# Fitting a minibinder to an Acidithrix acetyltransferase

How can a small protein cover greasy side chains without stranding the charges beside them? This site on ribosomal-protein-alanine N-acetyltransferase from Acidithrix poses that problem, because its aliphatic and aromatic residues lie among acidic and basic ones. Burying a nonpolar surface usually pays, while burying an unpartnered charge is costly.

The target's sequence is: MVLRIKSEDPTVGPGELSINPMRKKDLSAIHEIEKLVYPKPWSVGVFLSELAHHKERSYSVAVLGGAVVGYSGVMYVLEDAHITNIAVHPDFHRHHIGSALMYSLVLEALDYGAKNLTLEVRVTNLAAQRMYASFGFMPVGVRKGYYQENNEDAIIMWVYEVDTTEYRDRLVQLASKRNLSARRRHFRWFK

The 65-residue binder starts as: MKKKTLKEYLEEVAEEFTDEEFEEFAEFVREFLKERYGIKDVDKITMTLKEFEKLYLLFLLSEKR

The predicted pose of the binder on its target:
């Protein structure tokens, strides 16, 4: 075991990742990551508007060593959780932060009562596609020219029927294999 | 909450957009719902006004990337 790192947070060991609700104080760091990851970064104002819609939105940050290193967001539409953001600072890609963010979002979506999950991903982003596939996402369509800066297509991916025992079993296996942790007592699916 | 069909909502808001904006939004919503439900004709799907507004907000977020 290589990961004997003590936490600065009582619930997270040193050098371990924590996933926390996004707060206004995080937005400066998030905007810096936005500029590194997206050709059209969301403004701080867009994030402020999203945080104001706490009933239909959920935004989180990934913190490692006291620094924001990634973030995620979901919007609930109909009976579905639409993942609007998953972004990781490029220097931290090898720390499985994207998987931790996704795991946390999925648990929140299940707690919300979502029946399905969906997202869009660039056809060229094979690493993200493989990570989403591990959570059960399957390609169901293509949006031609979806990403305007380079006219790149998006793959539309869905996971259906996430409110089932079968999907919960997938998450339990994923958490065990990846050594992922989630907040205790607020997620009945974590046990 | 009162429900209307997608077709009814799209007809009610068409005049609030330029033709280009309306076609982009209508295509986005139709494709989303086709993928969601696995059917080709989604115009008769019913939803509340709040649900329709959320689809518009989702469209706007997708355009900001």
């Amino acid at each position: 075991m290589v990961l004997r790192i003590k936490s600065e947070d009582p619930t997270v060991g040193p050098g371990e990742l924590s996933i926390n609700p996004m707060r206004k104080k995080d937005l400066s760091a998030i905007h810096e990551i936005e500029k590194l990851v997206y050709p059209k970064p969301w403004s701080v104002g867009v994030f402020l508007s999203e945080l104001a819609h706490h009933k239909e939105r959920s935004y989180s940050v990934a913190v490692l060593g006291g620094a924001v290193v990634g973030y995620s967001g979901v919007m609930y539409v109909l009976e579905d959780a639409h993942i609007t953001n998953i972004a990781v600072h490029p220097d931290f890609h090898r720390h499985h932060i994207g998987s931790a963010l996704m795991y946390s979002l999925v648990l929140e979506a299940l707690d919300y009562g979502a029946k399905n999950l969906t997202l869009e991903v660039r056809v060229t982003n094979l690493a993200a596609q493989r990570m989403y596939a591990s959570f059960g996402f399957m390609p169901v369509g293509v949006r031609k020219g979806y990403y305007q800066e380079n006219n790149e297509d998006a793959i539309i991916m869905w996971v259906y029927e996430v409110d089932t025992t079968e999907y919960r079993d997938r998450l339990v296996q994923l958490a065990s294999k990846r050594n992922l942790s989630a907040r205790r007592r607020h997620f009945r699916w974590f046990k | 909450m009162k429900k209307k069909t997608l077709k009814e909502y799209l007809e009610e808001v068409a005049e609030e957009f330029t033709d280009e904006e309306f076609e982009e939004f209508a295509e986005f919503v139709r494709e989303f719902l086709k993928e969601r439900y696995g059917i080709k004709d989604v115009d008769k799907i019913t939803m509340t006004l709040k649900e329709f507004e959320k689809l518009y907000l989702l469209f706007l977020l997708s355009e900001k990337r």

Its second helix lies against the target around D80, R143 and W158. Its third helix and tail run from target V77 toward target W42.

Every structure and binding effect here is computed, with none measured. Each candidate makes replacements in the best design so far, and residues belong to the binder unless marked as the target's.

## R36H

Is R36H likely to enhance affinity, reduce it or leave it alone? It is predicted to reduce it. On the second helix, R36 forms salt bridges with target E79 and D80 and rests against target W158. Histidine is shorter and mostly uncharged, so it may serve that acidic patch poorly, but this candidate cannot be placed reliably.

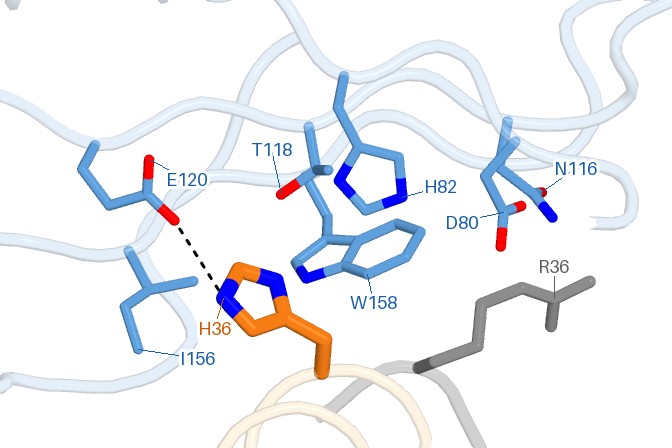
R36H is shown near target D80, H82 and W158, with the old side chain gray, the new one orange and target residues blue. These views use one predicted model apiece and draw its polar contacts as dashes; a bond that most other predictions lack is treated as absent in the text.

## F28W and L57Q

Which way does binding move with F28W and L57Q? Sharply upward, by prediction, and both are carried forward. Before and after, position 28 on the second helix only grazes target R143, and position 57 on the third only grazes target R57 and M75. In the tail, R65 gains a hydrogen bond to target N85. These contacts hardly explain so large a gain, and neither replacement can be credited alone.

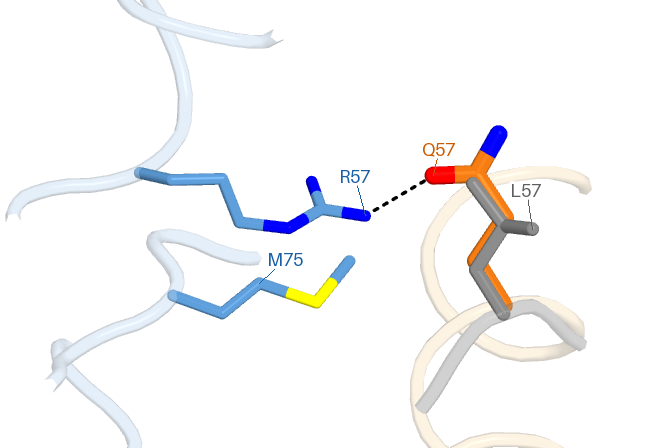
L57Q is shown beside target R57 and M75.

## E31H, E63K and K64R

Would a candidate with E31H, E63K and K64R outcompete the best design so far? No, it is expected to lose. H31 settles against target R143, and R64 adds target W42 to an existing contact with target V46. However, position 63 loses its backbone hydrogen bond to target K40, and R65 its bond to target N85. Those losses may outweigh the added packing.

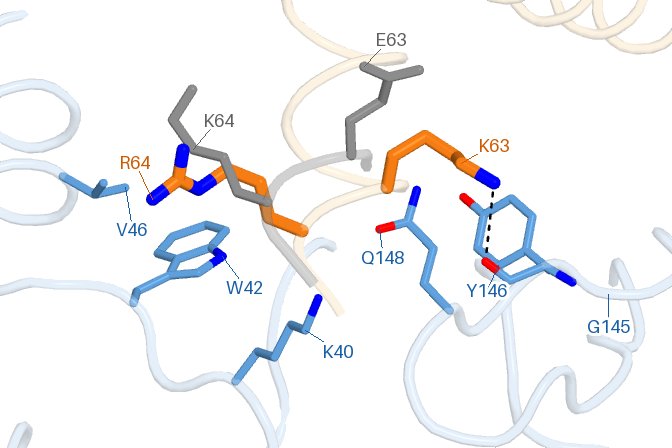
K64R and E63K appear with target K40, W42, V46 and Q148.

## R36Y

Is R36Y helpful, harmful or neutral for affinity? It is computed to be very harmful, and no trustworthy arrangement of the complex emerges. Tyrosine cannot reproduce arginine's salt bridges to target E79 and D80, and its rigid ring may be hard to accommodate there.

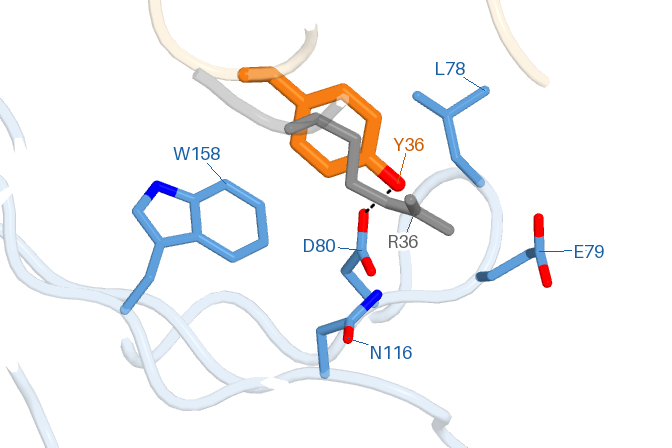
R36Y is drawn with target L78, E79, D80 and W158.

## E35N

In which direction does E35N shift binding? In neither, by prediction, so it is not kept. The shorter, neutral asparagine still touches target V140 and W158 and keeps the backbone hydrogen bond to target Y160. It gives up target I156 and the salt bridge to target R143, but E31 takes over both, which may compensate. Meanwhile, W28 settles onto target R143 and R65 loses its bond to target N85.

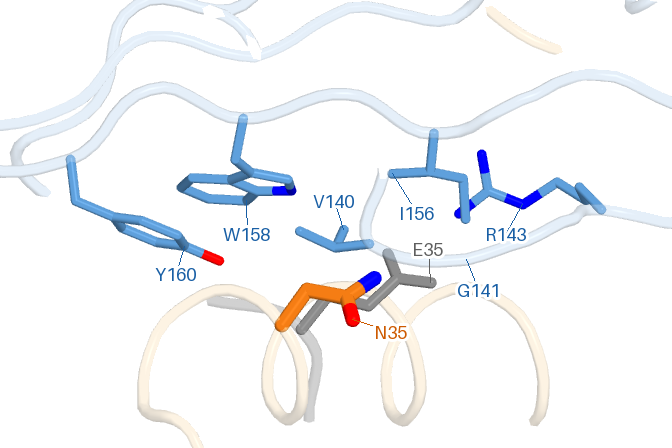
E35N is shown among target V140, R143, I156, W158 and Y160.

## R36A, K50S and S62P

Could R36A, K50S and S62P together beat the best design so far? No, they are predicted to lose badly, leaving the binder's placement uncertain. Alanine cannot form salt bridges with target E79 and D80. K50 only skims target E56, whereas S62 lies against target Y146, and proline there could distort the third helix. The blame cannot be divided.

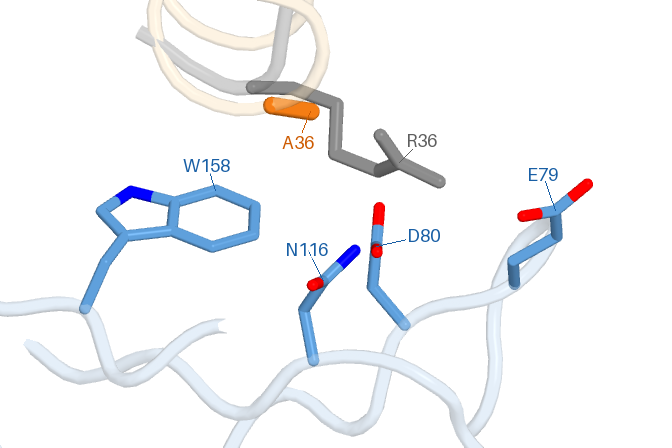
R36A appears beside target E79, D80 and W158.

## E35R and E63D

Do E35R and E63D raise, lower or preserve affinity? They lower the predicted affinity. R35 gains a hydrogen bond to the backbone of target V140, but puts a positive charge where glutamate pairs with target R143. D63 loses the backbone hydrogen bond to target K40, and R65 releases target N85. Any of these changes could contribute.

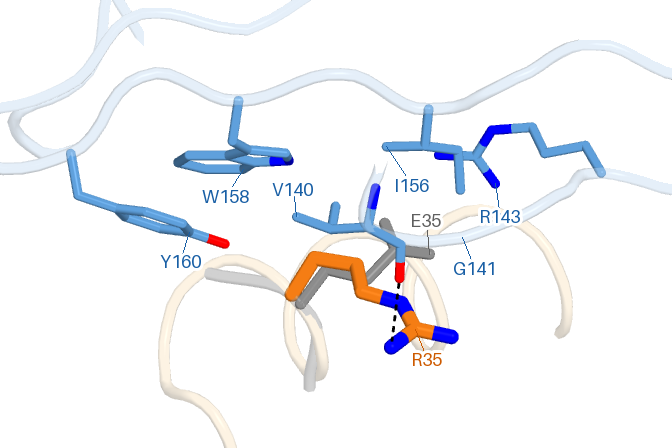
E35R is drawn with target V140, R143, W158 and Y160.

## S62M

Where does S62M take binding? Upward: modelled binding improves, and the replacement is kept. Near the end of the third helix, position 62 trades contact with target Y146 for contact with target T84. Methionine's long, flexible side chain probably buries surface on that strand that serine cannot reach.

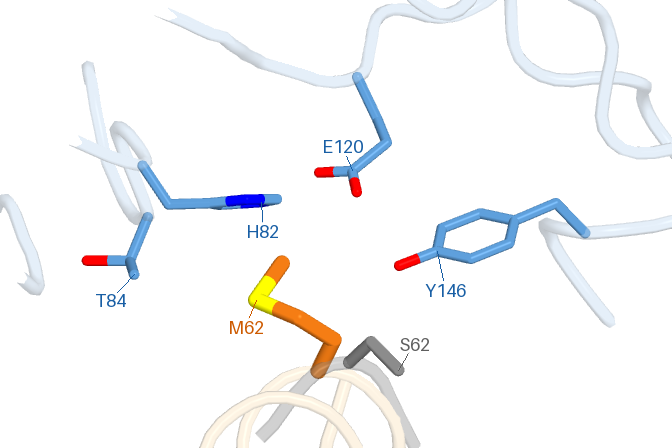
S62M is shown with target H82, T84, E120 and Y146.

## E35N, K54L and K64M

Would E35N, K54L and K64M win against the best design so far? Yes, they are expected to, and all three are carried forward. L54 gives up lysine's salt bridge to target E56 but adds target M75 while still touching target V77, which L58 now leaves. M64 keeps the contact with target V46. N35 again hands target R143 and I156 to E31, and W28 closes on target R143. Since E35N alone looks neutral, the two nonpolar replacements may supply the gain, though neither is tested separately.

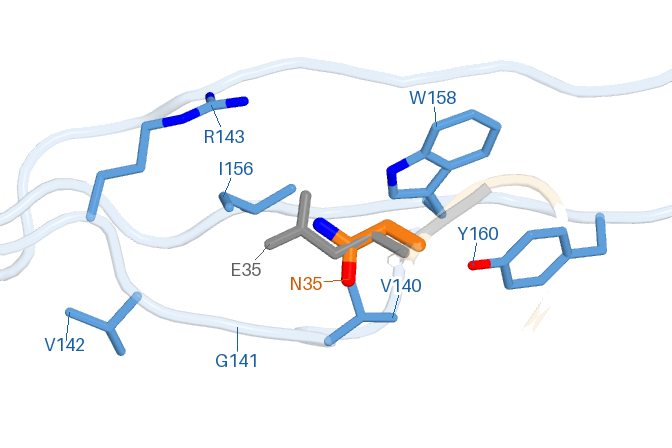
E35N appears among target V140, R143, I156 and W158.

## W28E and R65K

Should W28E with R65K count as enhancing, reducing or neutral? As strongly reducing, by prediction. E28 gains a salt bridge to target R143 but lacks tryptophan's broad ring. R65 pairs with target E34, touches target Y38 and W42, and hydrogen-bonds to target K40 and N85, whereas K65 abandons these for target T84 and Y146. Either replacement could be responsible.

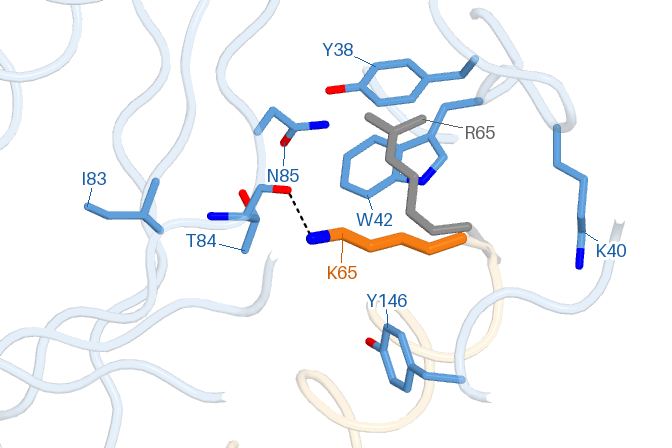
R65K is drawn with target Y38, W42, T84, N85 and Y146.

## N35H, R36A and E63Q

Does binding rise or fall with N35H, R36A and E63Q? Computed binding stays about level, and none is kept. H35 adds contact with target I156, A36 still touches target W158 but has no salt bridges, and Q63 loses the backbone bond to target K40. The contacts do not explain this tolerance well, but arginine at 36 is apparently dispensable in this setting.

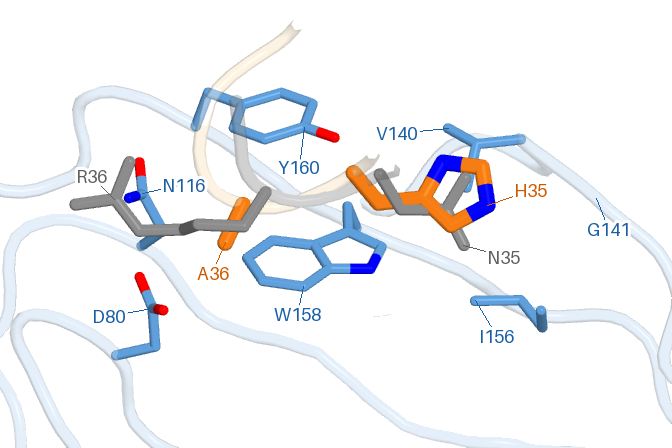
N35H and R36A are shown with target D80, V140, I156 and W158.

## L55E and L61Q

Would L55E with L61Q displace the best design so far? No, the pair is predicted to lose heavily, with no dependable bound structure. On the third helix, L55 covers target V77, and L61 meets target W42 and E50. Polar side chains are costlier to take out of water, which probably undermines one or both patches.

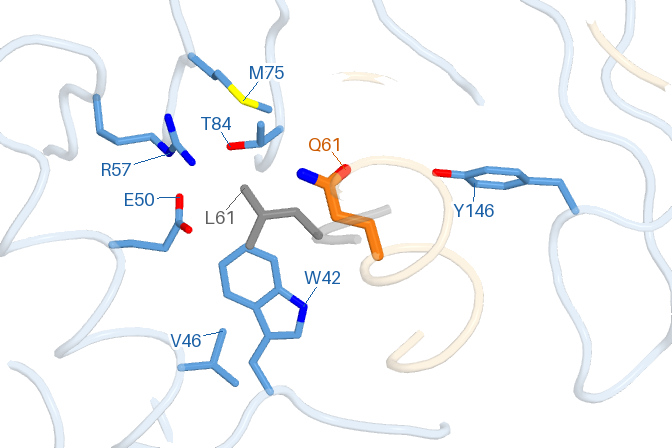
L61Q appears near target W42, V46, E50 and T84.

## F32I and L54F

Are F32I and L54F favorable, unfavorable or neutral together? Unfavorable for predicted affinity. On the second helix, position 32 exchanges an aromatic contact with target W158 for contact with target H82. F54 touches target E56, M75 and V77 just as leucine does, so its bulk finds no new partner. The lost ring or the added one may be at fault.

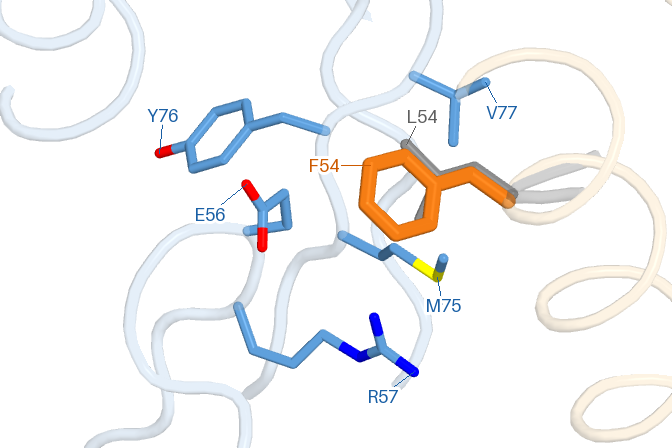
L54F is drawn against target E56, M75 and V77.

## L55P and L61M

Which way do L55P and L61M send binding? Steeply downward, by prediction, and the new contacts cannot be read reliably. Proline removes the leucine covering target V77 and cannot donate a helical hydrogen bond, making it the likelier culprit. Methionine facing target W42 and E50 is a milder change, but is not cleared.

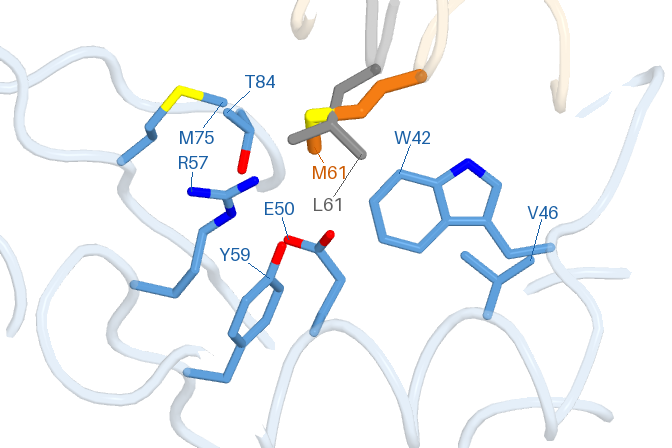
L61M is shown with target W42, E50, M75 and T84.

## L54F and M62Y

Could L54F with M62Y outcompete the best design so far? No, it is expected to fall far behind. F54 again keeps leucine's partners. Y62 leaves target T84 for target E120 and Y146, making a backbone hydrogen bond to the latter. A rigid ring may fit less well than methionine, although F54 may share the blame.

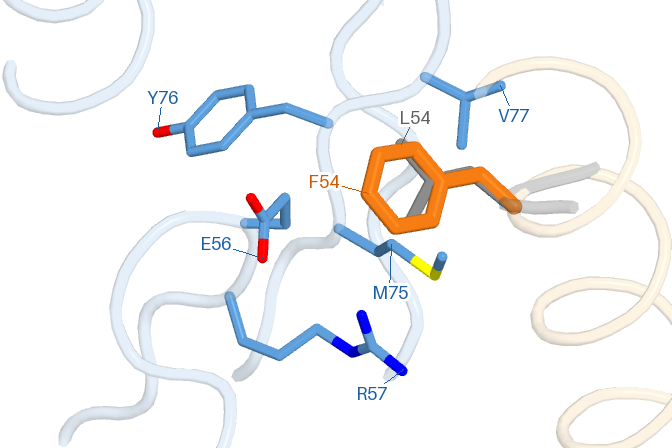
L54F appears beside target E56, R57, M75 and V77.

## R36K and R65T

Do R36K and R65T strengthen, weaken or maintain affinity? They roughly maintain predicted affinity and are not kept. K36 preserves the salt bridge to target D80 and hydrogen-bonds to the backbone of target L78. T65 exchanges arginine's whole network for contact with target Y147, and W28 slips off target R143. The tail's network may therefore matter less than its extent suggests.

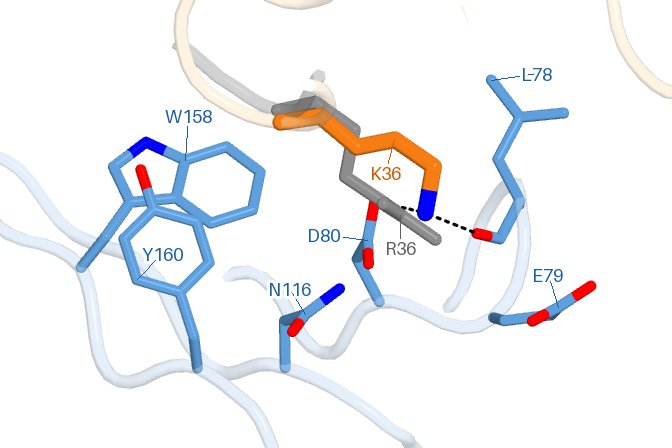
R36K is drawn with target L78, E79, D80 and W158.

## R36Q, L55F and L58M

How does binding shift with R36Q, L55F and L58M? Downward: modelled binding deteriorates. Q36 swaps its salt bridges for hydrogen bonds to target T118, E120, R143 and W158. F55 adds target L78, while M58 keeps target M75 and H82. Elsewhere, Y37 gains target L78 and D80, F32 moves from target W158 to target H82, W28 leaves target R143, and E31 leaves target I156. This rearrangement of the second helix may cost more than the new bonds return.

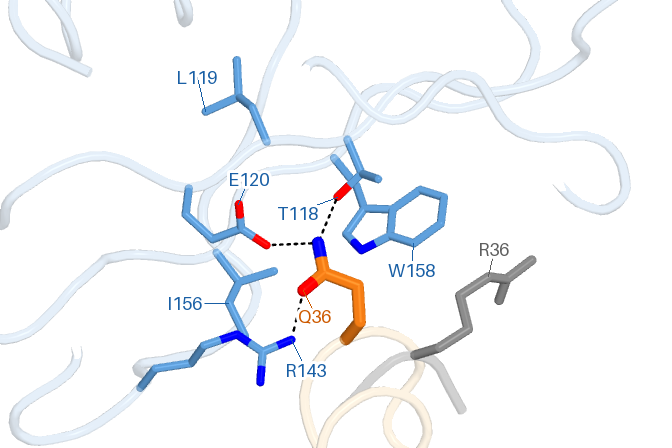
R36Q is shown near target T118, E120, R143 and W158, with the old binder laid onto the new pose.

## E31T and F32Y

Would E31T with F32Y beat the best design so far? Yes, it is predicted to, and both are kept. Y32 stays against target W158 and adds a hydrogen bond to target D80. T31 touches target R143 without glutamate's salt bridge or its contact with target I156, and W28 gains a backbone hydrogen bond to target R143. Tyrosine plausibly suits this mix of ring and acid, but the replacements share the credit.

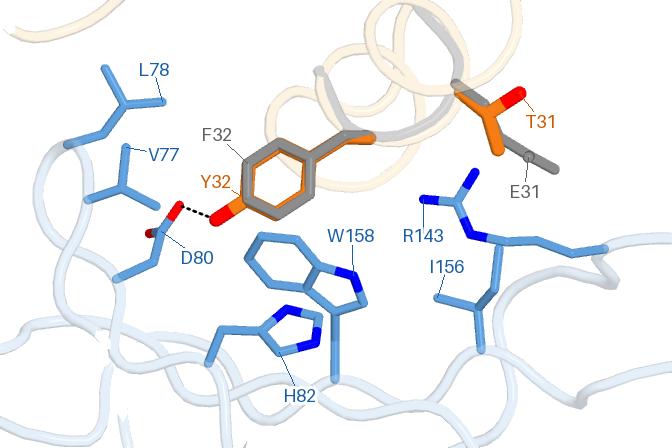
F32Y and E31T appear with target D80, R143, I156 and W158.

## What this target wants from a binder

The best design overall carries F28W, E31T, F32Y, E35N, K54L, L57Q, S62M and K64M. It has a confidently modelled interface and is predicted to bind far better than the start.

Its sequence is: MKKKTLKEYLEEVAEEFTDEEFEEFAEWVRTYLKNRYGIKDVDKITMTLKEFELLYQLFLLMEMR

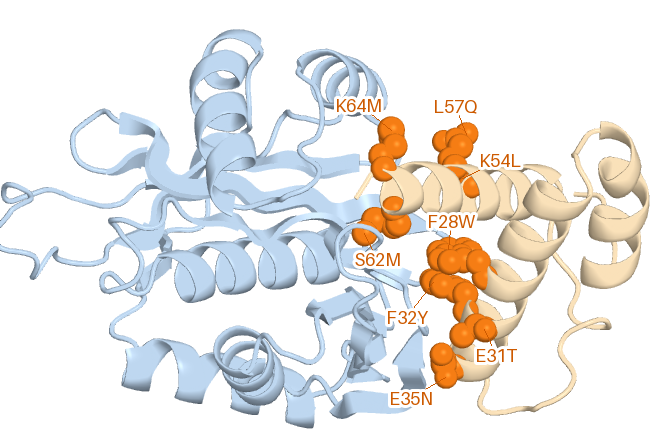
The whole final complex shows the target in pale blue and the binder in pale orange, with side chains that differ from the start as orange spheres.

On the second helix, the predictions favor aromatic residues mixed with polar ones: W28 and T31 at target R143, and Y32 spanning target W158 and D80. Position 35 accepts glutamate or asparagine. Arginine or lysine at 36 complements target D80, and although alanine is tolerated in one combination, rings there fare poorly.

On the third helix, they favor nonpolar, nonaromatic side chains: leucines at 54, 55 and 58 over target M75, V77 and H82, leucine at 61 against target W42, and methionine at 62 reaching target T84. Only that methionine's benefit is shown in isolation. Polar contacts complete the interface, with K50 pairing with target E56, Q57 bonding to target R57, E63 making a backbone bond to target K40, and the apparently replaceable R65 pairing with target E34.

With the caution that these lessons come from combined replacements, the predictions favor avoiding proline in the third helix, polar residues at 55 and 61, and bulky rings at 54 and 62. They also favor adding hydrogen bonds and salt bridges where the main packing can stay in place.